# Substitutions in an antibody Fv directed at an HPt domain-containing protein

The target, an HPt domain-containing protein from Rhodoblastus (possibly one domain of it), has the sequence: MSLAHDEQNRSAPSCPIDLVHLSRQTMGDRALEHEVLALFERQASHIGGKLTTLETGADHVVRADLAHKLKGSARAVGAFAVAKAAENYEHSARAGLMRAMDSRQLQEALAEALGALRELNG

The starting Fv is: VH: EVQLVESGGGLVQPGGSLRLSCAASGFTFSSYIIHWVRQAPGKGLEWVASINPSNGITSYADSVKGRFTISADTSKNTAYLQMNSLRAEDTAVYYCARGKISRSRRRSTDRGLDYWGQGTLVTVSS VL: DIQMTQSPSSLSASVGDRVTITCRASQSDFSFLAWYQQKPGKAPKLLIYSATNLQSGVPSRFSGSRSGTDFTLTISSLQPEDFATYYCQQRSLNPIFTFGQGTKVEIK

A model of the two together, with the target as the first chain:
Amino acid sequence: MSLAHDEQNRSAPSCPIDLVHLSRQTMGDRALEHEVLALFERQASHIGGKLTTLETGADHVVRADLAHKLKGSARAVGAFAVAKAAENYEHSARAGLMRAMDSRQLQEALAEALGALRELNG
Amino acid sequence: EVQLVESGGGLVQPGGSLRLSCAASGFTFSSYIIHWVRQAPGKGLEWVASINPSNGITSYADSVKGRFTISADTSKNTAYLQMNSLRAEDTAVYYCARGKISRSRRRSTDRGLDYWGQGTLVTVSS
Amino acid sequence: DIQMTQSPSSLSASVGDRVTITCRASQSDFSFLAWYQQKPGKAPKLLIYSATNLQSGVPSRFSGSRSGTDFTLTISSLQPEDFATYYCQQRSLNPIFTFGQGTKVEIK
Repeated sequence: MSLAHDEQNRSAPSCPIDLVHLSRQTMGDRALEHEVLALFERQASHIGGKLTTLETGADHVVRADLAHKLKGSARAVGAFAVAKAAENYEHSARAGLMRAMDSRQLQEALAEALGALRELNG
Repeated sequence: EVQLVESGGGLVQPGGSLRLSCAASGFTFSSYIIHWVRQAPGKGLEWVASINPSNGITSYADSVKGRFTISADTSKNTAYLQMNSLRAEDTAVYYCARGKISRSRRRSTDRGLDYWGQGTLVTVSS
Repeated sequence: DIQMTQSPSSLSASVGDRVTITCRASQSDFSFLAWYQQKPGKAPKLLIYSATNLQSGVPSRFSGSRSGTDFTLTISSLQPEDFATYYCQQRSLNPIFTFGQGTKVEIK
């Protein structure tokens, strides 16, 4: 589990989607919450898949732009672990310094968030 | 026959307080989020605050946080904006508007602000 | 920091002209965008919601479109009653609401 690697964040319950944040953003409209979570699931799956298939340094601008988009979408719905991992990925990609750890951390955060979404929308 | 009627505007000194009311009729009040939007003279629209009367959830623009409080009384179909520590830059026409809450999970839930009141003027001046 | 950039701030046009107004949103994909018309001394009126949906009672000469983070309001054949100020309004999940600066459409 990715949380086992971050001792500084152990005090918080593990929740890939901050539902309090989402409820505030939607003003408690449960139908809107459902819709925006479904939209995020589709976009996160799409971007995650594209990043997995883009492995060359020649594509670093495309990878950075995709990570930037994922970061914004993740912050909007309260997927803050995904947003942080996407931010790290974006910074590395723009610098031309893609590390295997950045890719792994992003894919792990995505897997946790998408798994949680299946339980919430399921 | 939908109506939103703002009231409570007037002249107030800086540092003063004022309470605006938005009286709603012609629709199911709890099915809508109520918004306050203001417009300074000759300027554009600025969102101020929102409330979902059915669950009491509120949201505020950064420019008014800590000074303004939005509330609703569902028995009177009325929303209120309590404005404290008023400043000259709060001078504006204040509109209330409604945004429908979707009842269907299969359809889009965003409908914009489909009805607006005619506004009430707040002037903050020494 | 996430803001709507609305352009142009004003334009002059003649009756019958095709008019296009643009708003650029942040890169957030959950932006729900609406367009409003406001005449002097009157409250705003909703024209378009969710970027492309025409509000009931609004003439079909009004349309909205989206390309990425660029949103466009089009008036296909400007009428005398269309001289007004137009605002876009983004509803996002963070922040919840912002308005564009407005576009004043004036008679040429």

Binder residues are marked HC (heavy chain) or LC (light chain), and unmarked residues belong to the target. Numbering is sequential along each chain.

The site comprises a loop, M27 to D29, and nearby helices. In the starting complex, CDR-H1 and CDR-H2 meet M27, while CDR-H3 runs along D29, A31, L32, H34 and E35. The light chain covers a hydrophobic patch including V36, L39, A76 and V77, bordered by polar Q25, Q43 and K69.

All structures and outcomes here are computed, and none comes from an assay. Each mutant is built on and compared with the template, the best design so far.

## 1. HC I51->L + HC S102->Y

If HC I51->L + HC S102->Y is introduced, predicted binding is essentially unchanged. HC residue 51 only grazes M27 in either form. In CDR-H3, HC S102 makes a backbone hydrogen bond to D29, whereas the tyrosine rests on A31 and bonds with it backbone to backbone. LC N94 loses its bond to Q25. These changes appear to balance, and the template stays.

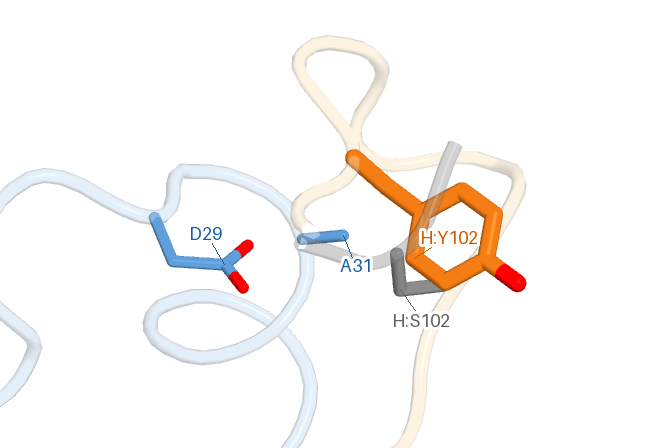
HC S102->Y beside D29 and A31, with the old side chain gray, the new one orange and target residues blue. The close-ups each come from a single predicted structure, whose polar contacts are dashed; only those that persist from model to model count as bonds in the text.

## 2. HC R107->G + HC T109->S

The modelled grip of the HC R107->G + HC T109->S mutant is tighter than before. HC residue 107 is marginal, skimming E35 as arginine and A31 as glycine. HC S109 keeps the threonine's packing on A31 and L32 and its side-chain bond to E35, but not its backbone bond. HC S102 gains a backbone bond with R30, while LC D29 loses its salt bridge to K69 and LC N94 its bond to Q25. Smaller residues may let CDR-H3 settle better, though neither substitution is isolated. Both are carried forward.

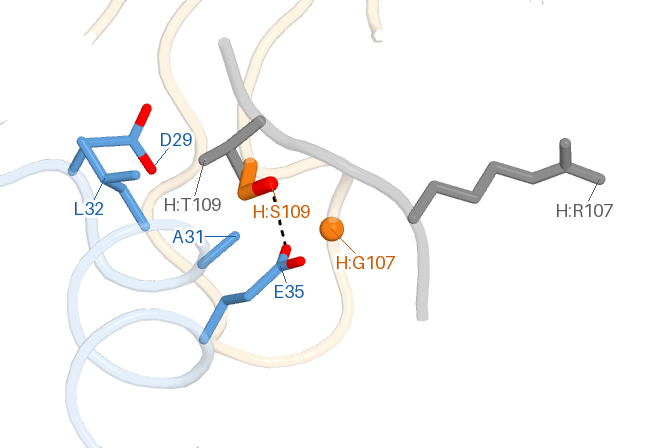
HC R107->G + HC T109->S with D29, A31, L32 and E35.

## 3. HC N52->D + LC R91->S

For HC N52->D + LC R91->S, the direction of predicted binding is steeply downward. In the template, HC N52 of CDR-H2 and LC R91 of CDR-L3 hydrogen-bond to the backbones of M27 and T26, respectively. The mutant cannot be placed reliably, so its contacts are unknown. Aspartate lacks the amide's hydrogen-bond donor and serine lacks arginine's reach, so either could release an anchor. Neither is kept.

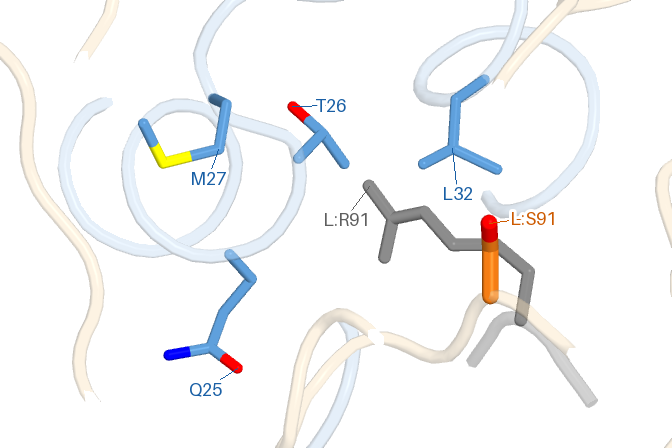
LC R91->S with Q25, T26, M27 and L32.

## 4. HC K100->E

In the HC K100->E mutant, computed recognition of the target roughly equals the template's. Both side chains lie at the fringe of D29, which may explain why charge reversal matters little. HC S109 gains hydrogen bonds to A31 and E35 as HC S102 loses its bond with R30. The template is unchanged.

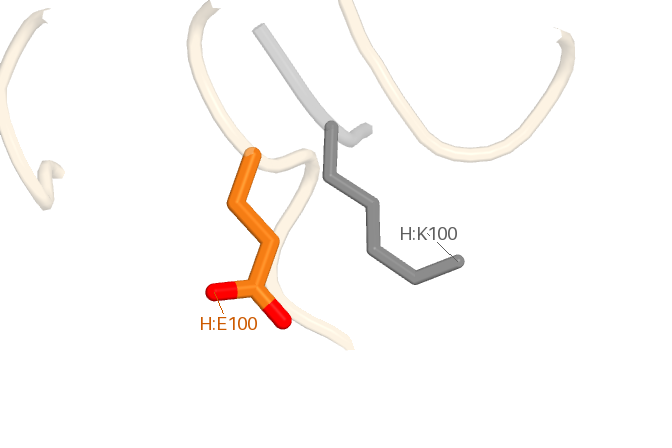
HC K100->E, with no target residue near enough to draw.

## 5. LC L93->H

LC L93->H is expected to bind more loosely than the template. The CDR-L3 leucine lies against Q25 and A76, and histidine retains only A76. New contacts from LC N94 to Q25 and from LC P95 to Q25 and M27 do not compensate. A polar ring probably suits the edge of the hydrophobic patch less well, and leucine stays.

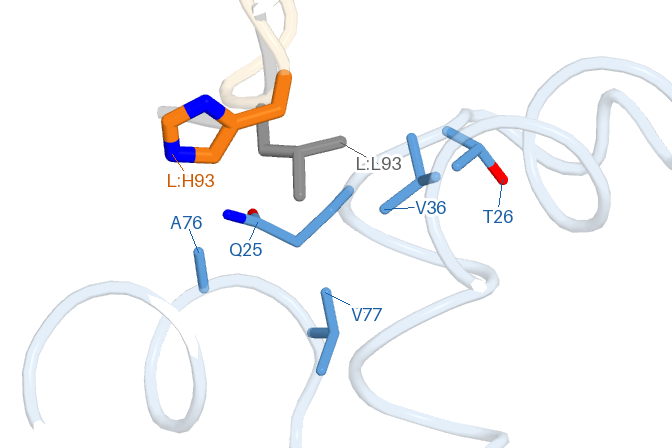
LC L93->H with Q25, T26, V36, A76 and V77.

## 6. LC F32->W

LC F32->W, when placed in the template, shifts predicted binding favorably. The CDR-L1 phenylalanine contacts L32 and E35. Tryptophan keeps both, reaches V36 and hydrogen-bonds to E35. Its larger ring and NH donor plausibly suit a spot where hydrophobic residues adjoin a carboxylate. LC R91 also gains a bond to the Q25 backbone, and LC P95 meets M27. The substitution joins the template.

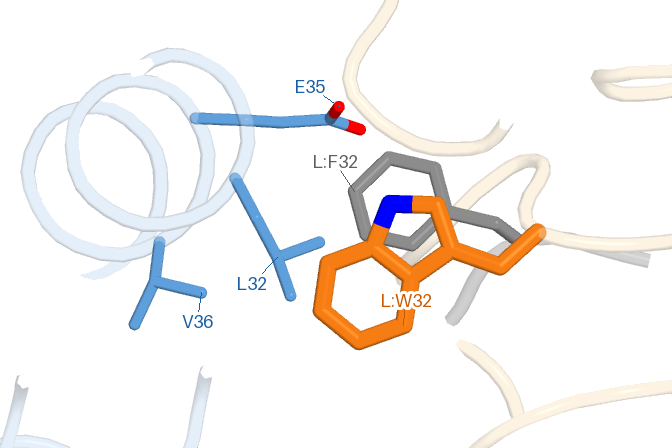
LC F32->W with L32, E35 and V36.

## 7. HC I101->E + HC S109->H

If HC I101->E + HC S109->H is introduced, predicted binding is severely impaired. Glutamate gives up the isoleucine's packing on D29 and brings a like charge near it. Histidine still bonds to E35 but trades L32 for A31. Although HC R111 picks up L32, HC S102 and HC S104 lose their backbone bonds to D29, R30 and A31. Repulsion, bulk or both may displace CDR-H3, and the pair is discarded.

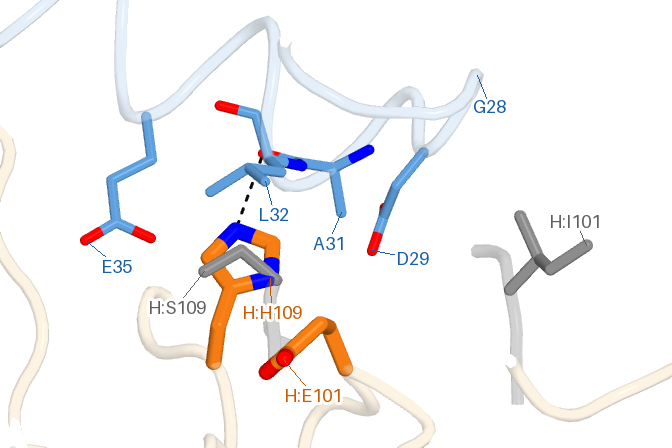
HC I101->E + HC S109->H with G28, D29, A31, L32 and E35.

## 8. LC L93->D

The computed grip of the LC L93->D mutant is far looser than before. Leucine contacts Q25, V36 and A76, but aspartate reaches only A76. The binder shifts, and CDR-H3 loses backbone bonds with R30 and A31 and packing against H34. A charge beside the hydrophobic patch is probably costly to bury. The template keeps leucine.

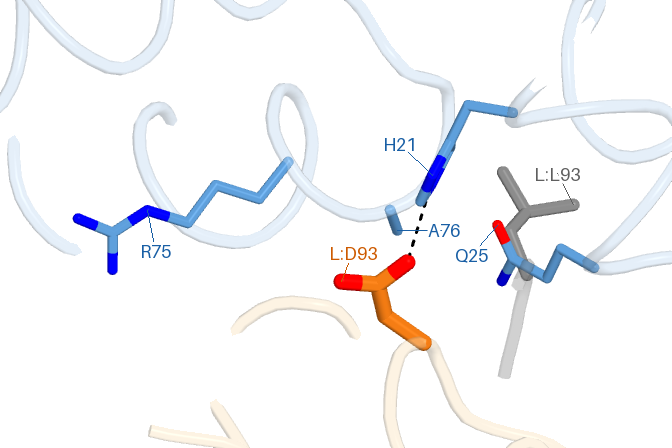
LC L93->D with H21, Q25, R75 and A76, the old binder laid onto the new pose.

## 9. HC G107->R + HC S109->I

With HC G107->R + HC S109->I, predicted binding moves sharply downward. Glycine brushes A31, while the restored arginine finds no stable partner. Isoleucine forfeits the serine's contacts with L32 and E35 and merely skims A31. The bonds from HC S104 to A31 and LC R91 to Q25 also disappear. Crowding at HC position 109 is plausible, but the arginine may contribute. Neither is retained.

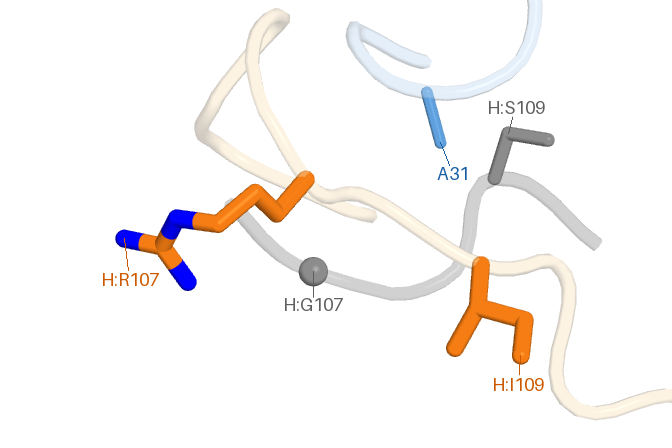
HC G107->R + HC S109->I with A31, the old binder laid onto the new pose.

## 10. HC R103->T + LC N94->P

In the HC R103->T + LC N94->P mutant, modelled recognition improves over the template. HC residue 103 hardly meets R30 in either form. Proline loses the asparagine's backbone bond to Q25, while LC F97 gains packing against M27. Proline may stiffen CDR-L3 in a useful shape, but the contacts explain little and neither substitution can be credited alone. Both are carried forward.

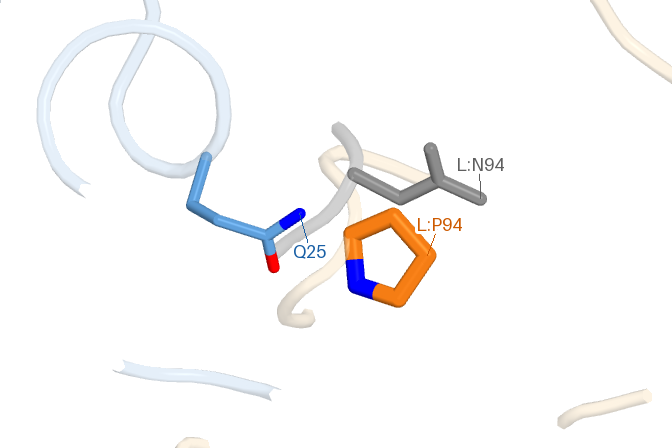
LC N94->P beside Q25.

## 11. HC S108->F + HC S109->G

HC S108->F + HC S109->G is expected to bind on a par with the template. HC residue 108 stays at the margin of A31. Glycine surrenders the packing of HC S109 on L32 and E35 and its hydrogen bond to E35. Unless phenylalanine compensates, small size may matter more at HC position 109 than that bond. The template stands.

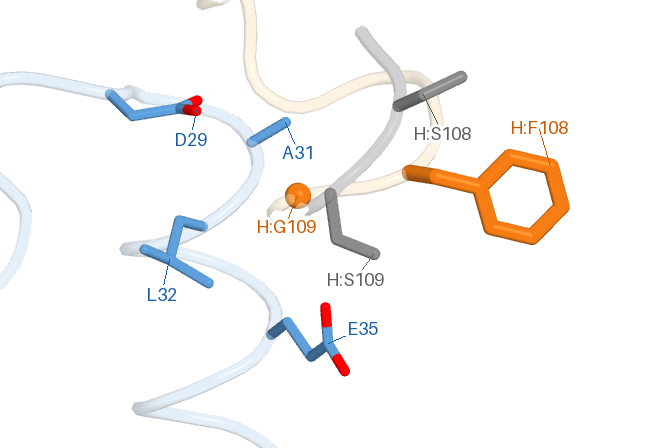
HC S108->F + HC S109->G with D29, A31, L32 and E35.

## 12. HC S50->M + LC S28->Y

Placed in the template, HC S50->M + LC S28->Y shifts predicted binding very unfavorably. HC residue 50 contacts M27 before and after, and LC residue 28 has no lasting contact in either form. HC S109 gains A31, but LC F30 loses S73, A76 and V77. Either larger side chain might indirectly disturb the seating of CDR-L1. Both are dropped.

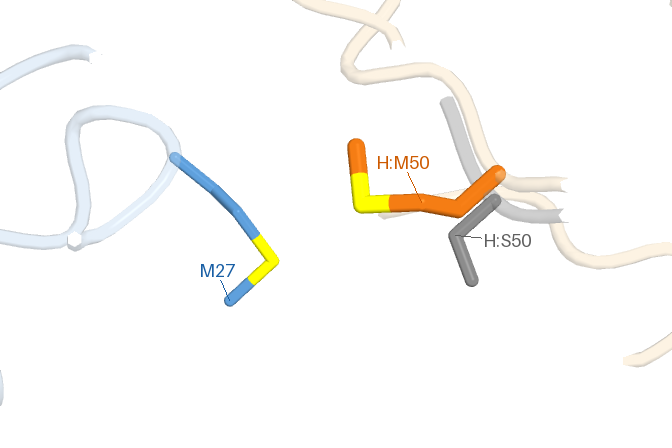
HC S50->M beside M27.

## 13. HC T58->S + LC L93->G

If HC T58->S + LC L93->G is introduced, the prediction is impaired binding. HC residue 58 remains peripheral to M27. Glycine replaces the leucine's packing on Q25 and V36 with a backbone bond to Q25. HC S109 gains contacts with A31 and E35, but HC S102, HC S104 and LC R91 lose bonds to the target backbone. The missing leucine side chain seems the likelier cause, and the template is retained.

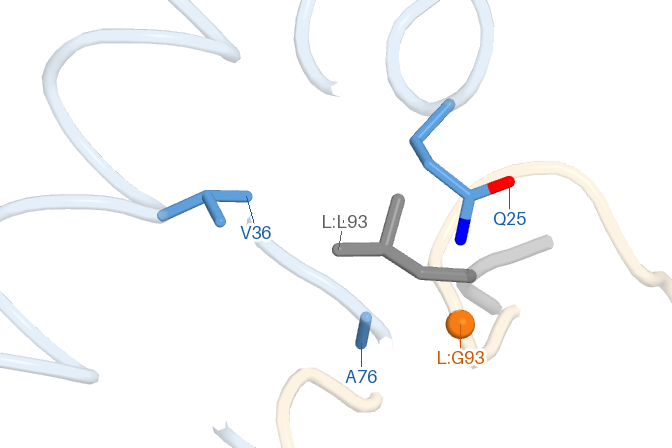
LC L93->G with Q25, V36 and A76.

## 14. HC S102->G + LC L93->R

The predicted grip of the HC S102->G + LC L93->R mutant is much looser than the template's. Glycine keeps the backbone bond to D29 but loses that with R30. Arginine abandons Q25 and V36 and only grazes G72 and A76. HC S109 rearranges its contacts, HC S104 loses its bond with A31, and LC F30 leaves S73. A charge at LC position 93 again appears unsuitable, though a more flexible CDR-H3 may contribute. Neither substitution is kept.

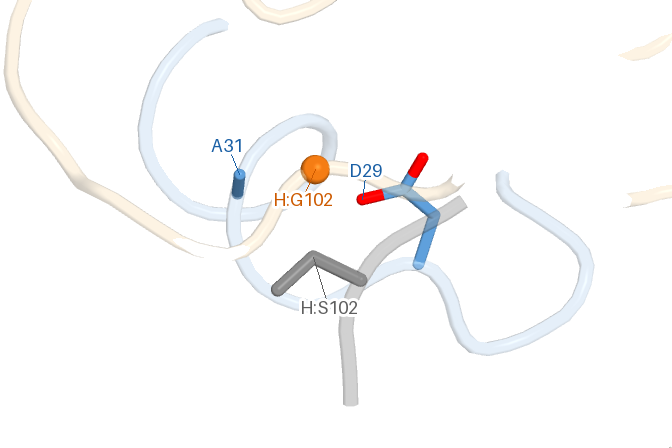
HC S102->G with D29 and A31.

## What the target favors

The best design is mutant 10, which is predicted to bind far better than the starting Fv. It carries HC R103->T + HC R107->G + HC T109->S + LC F32->W + LC N94->P.

Its sequence is: VH: EVQLVESGGGLVQPGGSLRLSCAASGFTFSSYIIHWVRQAPGKGLEWVASINPSNGITSYADSVKGRFTISADTSKNTAYLQMNSLRAEDTAVYYCARGKISTSRRGSSDRGLDYWGQGTLVTVSS VL: DIQMTQSPSSLSASVGDRVTITCRASQSDFSWLAWYQQKPGKAPKLLIYSATNLQSGVPSRFSGSRSGTDFTLTISSLQPEDFATYYCQQRSLPPIFTFGQGTKVEIK

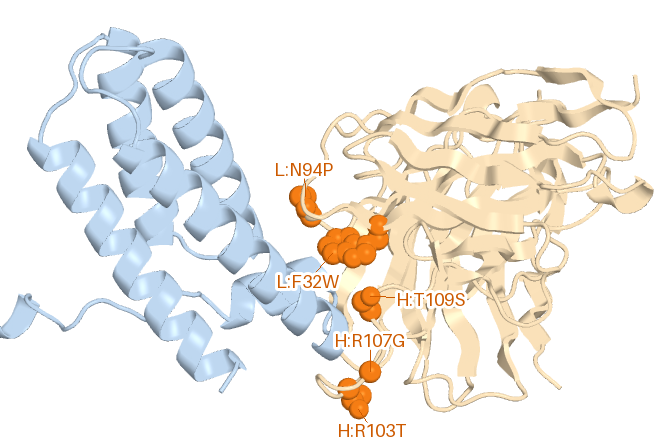
The final complex, with the target pale blue, the binder pale orange and side chains that differ from the start as orange spheres.

The predictions favor nonpolar cover for the patch around V36, supplied by aromatic LC F30 and aliphatic LC L93. At LC position 32 they prefer tryptophan, which combines packing with a hydrogen bond to E35 and is the only gain traced to a single substitution.

The favored design encloses M27 with HC I33, HC S50, HC I57, LC P95 and LC F97, while the donors HC N52 and LC R91 hold the target backbone. CDR-H3 rests HC I101 on D29 and forms backbone bonds along D29 to A31 through HC S102 and HC S104. It appears to do best with small residues at HC positions 107 and 109.

The predictions argue against polar or charged residues at LC position 93, and probably against glycine there. On the less certain evidence of paired substitutions, they also disfavor bulk at HC position 109, an acid at HC position 101, replacing HC N52 and LC R91 together, and enlarging HC S50 and LC S28 together.